The target was the putative PTS IIA-like nitrogen-regulatory protein PtsN from Leptonema.

Target sequence: MNLKDIIPADRIFHYSESPADKYALLEDLMDRTLAGTAFVNKREKILEALLDRERSMSTGIGSGIAIPHCSTQHIEGMLASIAILNEKLPFEAVDDRPVGIVVLLLLSRNDFDRHIKTLAAIARAFNQENLRDAVAATTTADEVVALFEKLG

Starting nanobody, numbered sequentially along its chain: QVQLVESGGGLVQAGGSLRLSCAASGFTYSMVLMWWYRQAPGKEREWVAAIDVGTNDYWYADSVKGRFTISRDNAKNTVYLQMNSLKPEDTAVYYCNVLSLSLRSPFGGYWGQGTQVTVSA

Folding the sequences together gives this model.
């Protein structure tokens, strides 16, 4: 499973300015991710599930990476997006370092196999220091897609 | 090092109950998914039940829904599988699996050596 197949080009977002905190970021990123989908009708329920998941235990996995996610009955299939932050945010990550790459996953409650495979693929890819460093240095979505094809 | 130790298997008559335990060590207790596979002789592995240990989110395969319950004890780093109303079709080796997503501790997928469950007719 390659990152280009998980995160399409139109869900790659460069943030020149970061929102006030991680929760403001998650709300903004989720809204961008849902835009144009039928799931916007369930926005409040999906947001509640996402923020509840992050509040229960931080998804900051270290080395400037977070993978906020939730499983909800209000999503069919999977929606994924990435935020690349010029200004890193505190995320209560496991290594106490601020986060600059945030991969959002919104998943159906009904598909644990996709849930585990997708999380594993994202974390495996970003375990590569060269991918983390290269993605952090990008300024366009096309650069990120090229990196995902080469390294993802 | 990550270590997974399954226990609680055995021989039981149909309709009986068993409780499996999976004690896990050697990783940071964040961004961890734990789940049970089972594999019967001559069959492929099938997923049974899963839990996100950072939340109360859990999943069950249709074949065990309503009969099996997954739970956790974070103080002991242990996940449990309570198996009720056991059927001969539940006979298998049950494997505990962990996906550790933390980049500060052992990263990756791990699984134990398994515990045998045998359900007699």
């Amino acid at each position: 499973m390659n990152l280009k197949d998980i995160i399409p080009a139109d869900r790659i977002f460069h943030y020149s300015e970061s929102p006030a905190d991680k929760y403001a970021l998650l709300e903004d990123l989720m809204d961008r991710t849902l835009a144009g989908t039928a799931f916007v009708n369930k926005r409040e329920k999906i947001l509640e599930a996402l923020l509840d998941r992050e509040r229960s235990m931080s998804t900051g996995i270290g080395s400037g990476i977070a993978i906020p996610h939730c499983s909800t009955q209000h999503i069919e299939g999977m929606l994924a997006s990435i935020a690349i932050l010029n200004e890193k945010l505190p995320f209560e990550a496991v290594d106490d370092r601020p986060v600059g790459i945030v991969v959002l996953l919104l998943l159906s409650r009904n598909d644990f196999d996709r849930h585990i495979k997708t999380l594993a693929a994202i974390a495996r890819a970003f375990n590569q220091e060269n991918l983390r460093d290269a993605v952090a240095a990008t300024t366009t979505a096309d650069e990120v897609v090229a990196l995902f094809e080469k390294l993802g | 090092q990550v270590q997974l130790v399954e226990s609680g298997g055995g021989l039981v008559q149909a309709g009986g109950s068993l409780r499996l335990s999976c004690a896990a060590s050697g990783f940071t207790y964040s961004m961890v998914l734990m789940w049970w596979y089972r594999q019967a002789p001559g069959k492929e592995r099938e997923w049974v039940a899963a839990i996100d240990v950072g939340t109360n989110d859990y999943w069950y395969a249709d074949s065990v829904k309503g009969r099996f319950t997954i739970s956790r004890d974070n103080a002991k780093n242990t996940v449990y599988l309570q198996m009720n109303s056991l059927k001969p079709e539940d006979t298998a080796v049950y494997y505990c699996n962990v996906l550790s997503l933390s980049l500060r501790s052992p990263f990756g997928g791990y699984w134990g050596q398994g515990t045998q469950v045998t359900v007699s007719a």

Every structure and effect on binding described here was computed rather than measured.

In step 1, Met31Arg, Leu33Ile and Gly109Gln, placed in the starting binder, shifted predicted binding favorably. In CDR1, Met31 had rested against target Thr59, Ile61 and His69. Arg31 instead reached target Met57, Ser58 and Val94 and hydrogen-bonded to the target backbone at Ser58 and Glu92. Ile33 kept leucine's contact with target Ile116 and added Phe112, while Gln109 in CDR3 only grazed the target. No substitution could be credited alone, and all three passed into the parent, the best design so far.

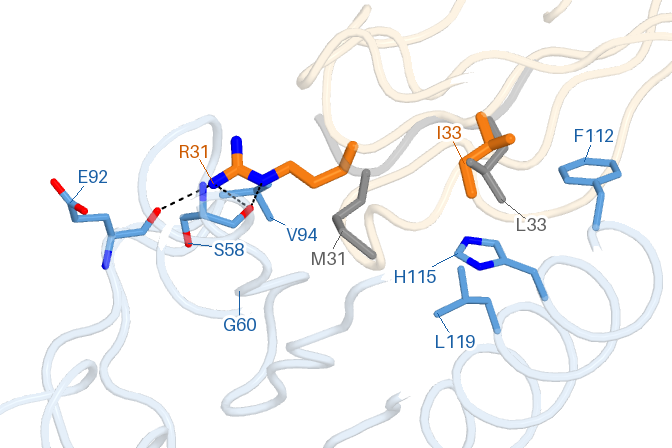
Met31Arg and Leu33Ile near target Ser58, Glu92, Val94 and Phe112, with old side chains gray, new ones orange and target residues blue. The close-ups each come from a single predicted structure, whose polar contacts are dashed; only those that persist from model to model count as bonds in the text.

In step 2, Trp59Gln seemed to strongly disfavor modelled complex formation relative to the parent. This CDR2 tryptophan had lain against target Phe112 and His115, and with glutamine no reliable binding arrangement emerged. A smaller, polar amide probably could not replace the broad ring surface. Trp59 stayed.

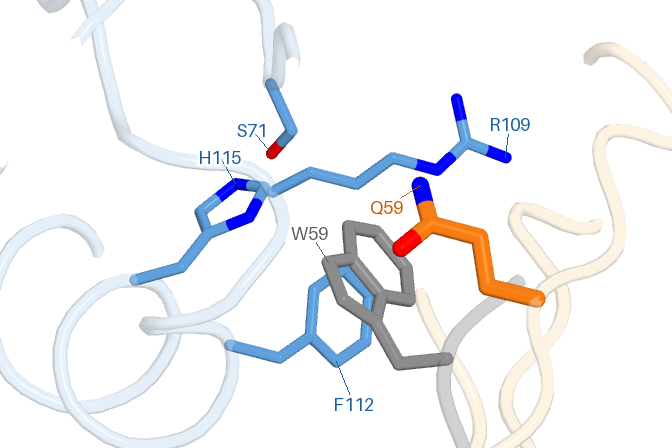
Trp59Gln beside target Ser71, Arg109, Phe112 and His115.

Step 3 tried Trp59Leu, which sharply lowered predicted affinity and was rejected. Again the binder could not be placed with confidence. Since leucine is nonpolar, hydrophobicity alone appeared insufficient beside target Phe112 and His115; the size or aromatic character of tryptophan probably mattered.

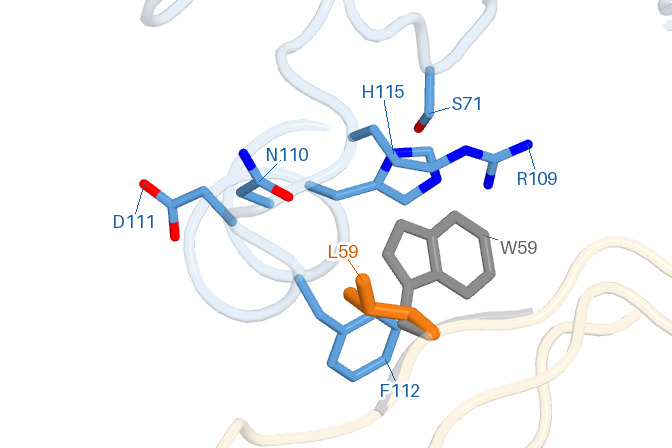
Trp59Leu, laid onto the parent's pose, near target Arg109, Phe112 and His115.

Step 4 put Gly54Ser, Asp57Thr and Phe107Gly on the binder, and computed binding fell far below the parent's. In CDR2, Gly54 had only brushed the target, while Asp57 had formed a salt bridge with target Arg109. Phe107 in CDR3 had covered target Ala123, Arg124 and Asn127. Removing that ring from the helix was a plausible cost, but with three changes and no dependable pose the cause remained open. None was kept.

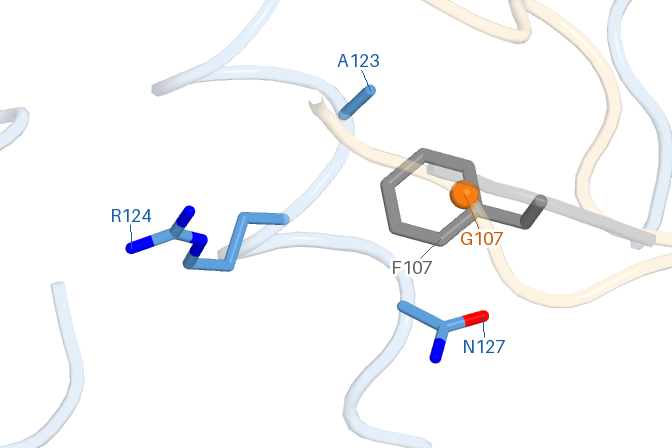
Phe107Gly beside target Ala123, Arg124 and Asn127.

With Ile33Gln, Thr55Asp and Arg104Asp in step 5, the binder was expected to bind far less readily, and the parent stood. Ile33 had touched target Phe112 and Ile116, Thr55 had met target Arg53 and Ser56, and Arg104 had lain along target Val94 and Asp95. The variant had no trustworthy pose. An amide on a hydrophobic patch, or a carboxylate beside target Asp95, might have contributed.

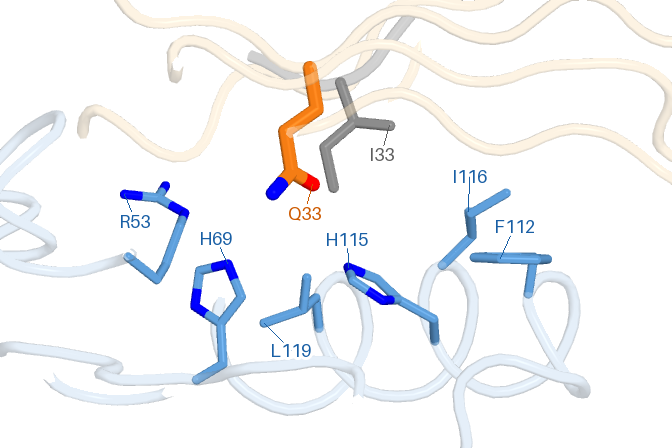
Ile33Gln among target His69, Phe112, His115, Ile116 and Leu119.

With Trp35Met in place in step 6, the binder plausibly bound better, according to the prediction. Methionine retained both of this CDR1 position's partners, target Phe112 and Ile116, although Arg31 lost its packing against target Ser58 and Ile33 no longer touched target Phe112. The contacts did not explain the gain; a slimmer, flexible side chain may simply have fitted more comfortably. This variant became the parent.

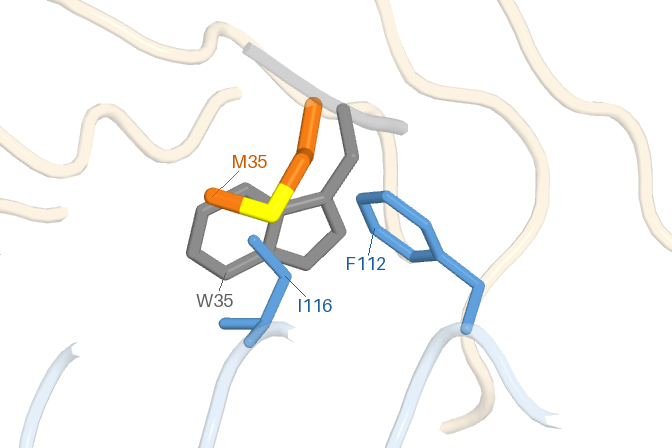
Trp35Met beside target Phe112 and Ile116.

In step 7, Arg31Leu, Ala50Pro and Leu103Ile, introduced together, shifted predicted binding very unfavorably. Arg31 had contacted target Met57 and Val94, and Ala50 had touched target Phe112. Leu103 in CDR3 had nestled against target Ile61, Ile65 and Asn127, with a backbone-to-backbone hydrogen bond to Ile61. Proline or a beta-branched isoleucine could have strained the local backbone, but no convincing pose was available to show it. All three were dropped.

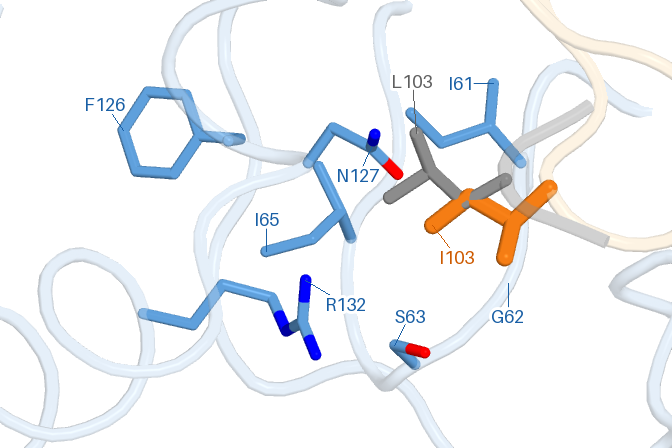
Leu103Ile near target Ile61, Ile65, Phe126 and Asn127.

Relative to the parent, Leu103Pro alone in step 8 seemed to greatly disfavor the modelled complex, and it was discarded. No well-defined pose remained. Proline lacks both an amide hydrogen and leucine's reach, so it probably compromised the backbone bond to target Ile61 along with the surrounding packing.

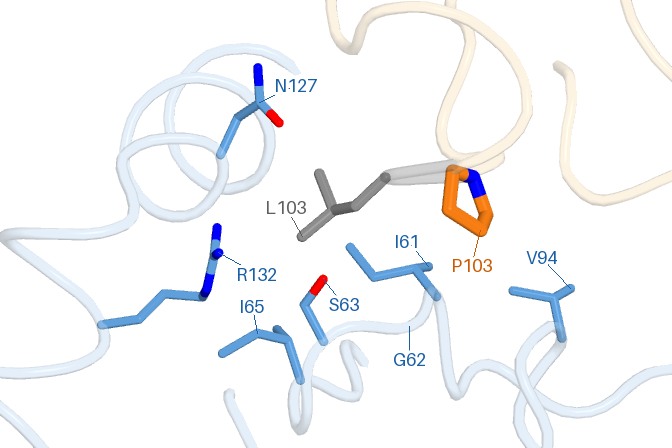
Leu103Pro near target Ile61, Gly62, Ile65 and Asn127.

Step 9 tried Val53Pro, which kept predicted affinity about the same. This CDR2 valine had made no consistent contact, whereas proline leaned on target Met57. Elsewhere, binder Arg104 gained a salt bridge with target Asp95 but also approached the like-charged target Arg97. The new contacts brought no evident net benefit, and the parent was retained.

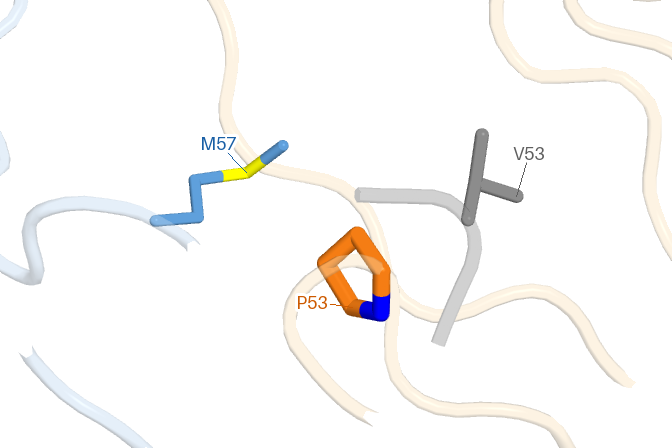
Val53Pro beside target Met57.

Step 10 put Met35Trp, Leu103Pro and Arg104Pro on the binder, and computed binding dropped steeply. In a shifted pose, Trp35 still met target Phe112 and Ile116. Pro103 touched target Ile61 and Val94 but lost the backbone bond and the contacts with target Ile65 and Asn127, while Pro104 had no stable partner. The damage could not be apportioned, although steps 6 and 8 had already counted against both Trp35 and Pro103. The parent stood.

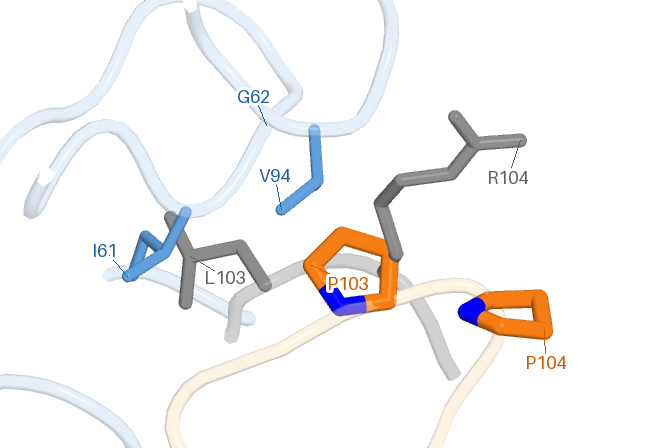
Leu103Pro and Arg104Pro near target Ile61, Gly62 and Val94, with the parent laid onto the new pose.

Carrying Asp52Arg in step 11, the binder was predicted to bind much less readily. Asp52 in CDR2 had formed a salt bridge with target Arg53. Arginine still touched that residue but brought positive charges together, and binder Thr55 lost its contact there too. Exchanging attraction for repulsion was the likely cause, and the aspartate stayed.

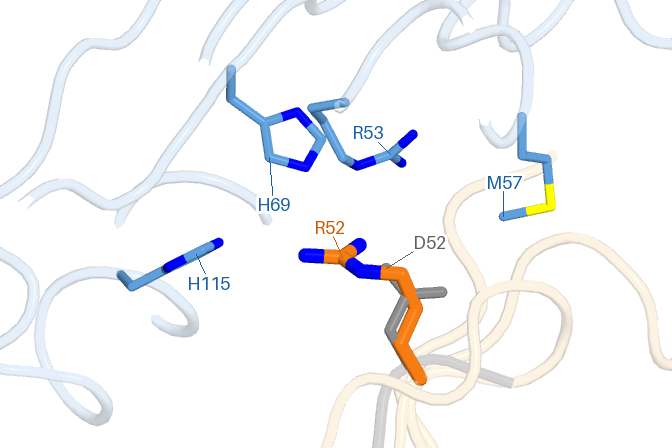
Asp52Arg among target Arg53, Met57, His69 and His115.

With Ser102Gly, Leu103Pro and Arg104Asp in CDR3 in step 12, the modelled binder plausibly bound far worse and was set aside. Position 102 was marginal before and after. Pro103 met target Ile61, Gly62 and Val94, again without the backbone bond. Asp104 only skimmed target Val94 and left Asp95, perhaps through charge repulsion, and binder Phe107 lost target Arg124. Given step 8, the proline alone could have sufficed.

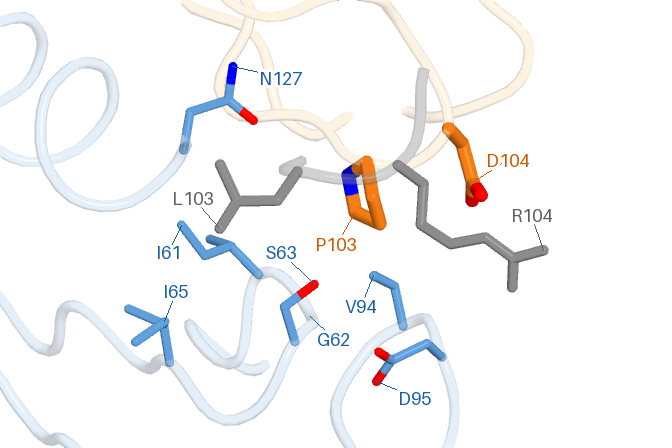
Leu103Pro and Arg104Asp near target Ile61, Gly62, Val94 and Asp95.

In step 13, Leu99Phe, placed in the parent, shifted predicted binding unfavorably. This CDR3 leucine had sat against Ile116 and Ala120 on a target helix. Phenylalanine kept both and added target Leu119, and binder Ile33 regained target Phe112. The added contacts did not account for the decline, though the ring may have been too bulky. Leu99 was kept.

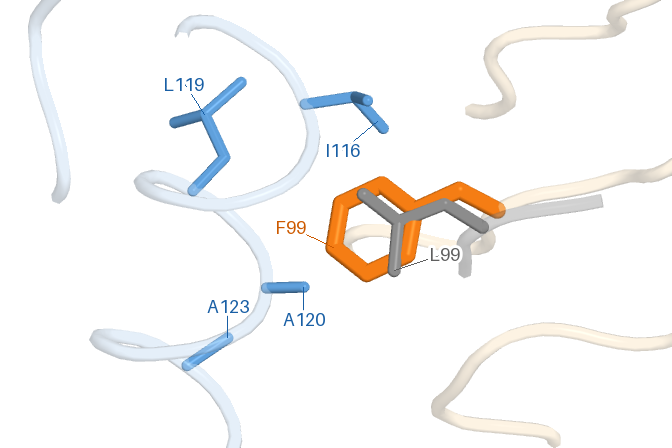
Leu99Phe beside target Ile116, Leu119, Ala120 and Ala123.

In step 14, Arg31Val, Val53Pro and Asp57Thr seemed to favor modelled complex formation relative to the parent. The pose shifted, and Val31 exchanged arginine's partners, target Met57 and Val94, for target Thr59, Ile61 and His69. Pro53 rested on target Arg53 and Met57, its backbone hydrogen-bonding to that arginine. Asp57 had no lasting contact by then, and Thr57 only grazed target Ser71 and Arg109.

Elsewhere, binder Thr28 reached target Val94, binder Asp52 hydrogen-bonded to target His69, and binder Trp59 bonded to the backbone of target Arg109, while binder Thr55 and Leu99 lost some packing. Val53Pro had been neutral alone, so the gain probably depended on the other substitutions or their combination. All three entered the parent.

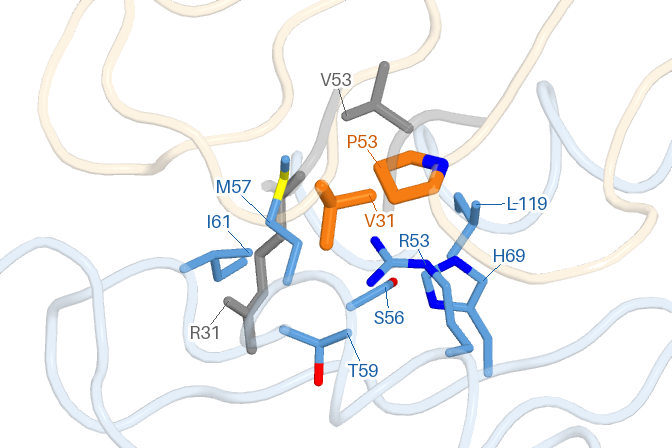
Arg31Val and Val53Pro near target Arg53, Met57, Thr59, Ile61 and His69, with the previous parent laid onto the new pose.

Step 15 put Tyr29Phe, Asp52Val and Arg104Met on the binder, and computed binding fell far below the parent's. Phe29 nearly lost tyrosine's contact with target Met57. Val52 touched target Arg53 but gave up the salt bridge and the hydrogen bonds to target His69 and His115. Met104 remained against target Val94 and Asp95, without the salt bridge to Asp95 or the hydrogen bond to target Ser63. Losing these polar interactions together was the likely cost, and none of the substitutions was kept.

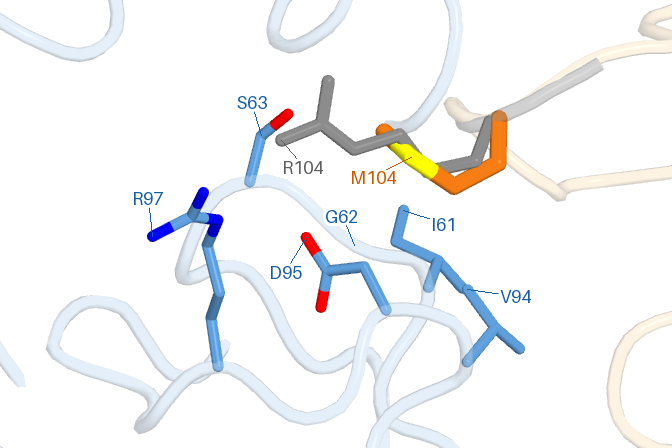
Arg104Met near target Ser63, Val94, Asp95 and Arg97.

The best design came from step 14 and was predicted to bind far better than the start, with a confidently modelled interface. It carried Met31Val, Leu33Ile, Trp35Met, Val53Pro, Asp57Thr and Gly109Gln.

Final sequence: QVQLVESGGGLVQAGGSLRLSCAASGFTYSVVIMMWYRQAPGKEREWVAAIDPGTNTYWYADSVKGRFTISRDNAKNTVYLQMNSLKPEDTAVYYCNVLSLSLRSPFGQYWGQGTQVTVSA

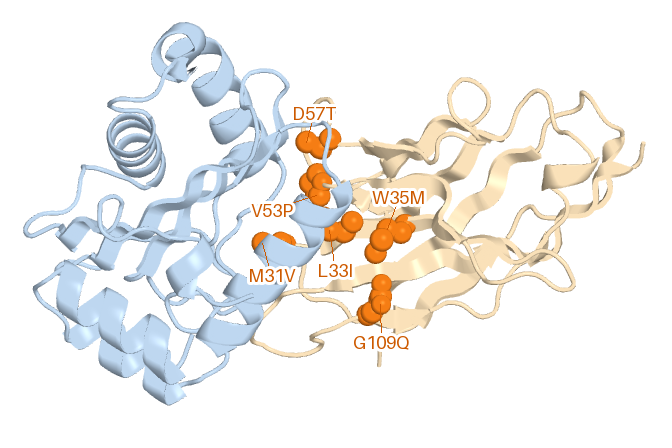
The whole final complex, with the target pale blue, the binder pale orange and side chains differing from the start as orange spheres.

Overall, the predictions favored well-fitted hydrophobic cover for the target's helical surface from Phe112 to Arg124. On the binder, that meant a large aromatic Trp59, but methionine over tryptophan at 35 and leucine over phenylalanine at 99, with Ile33, Leu101 and Phe107 extending the cover. The target loop around Ile61 was best served by binder Leu103, with its nonpolar side chain and backbone hydrogen bond. Target Arg53 called for an acidic partner at binder position 52. Binder Arg104, facing target Asp95, was supported only by combined substitutions, as was any benefit from Val31 and Pro53. The predictions argued against shrinking Trp59, placing proline at 103, reversing the charge at 52, and assuming that more contacts meant tighter binding.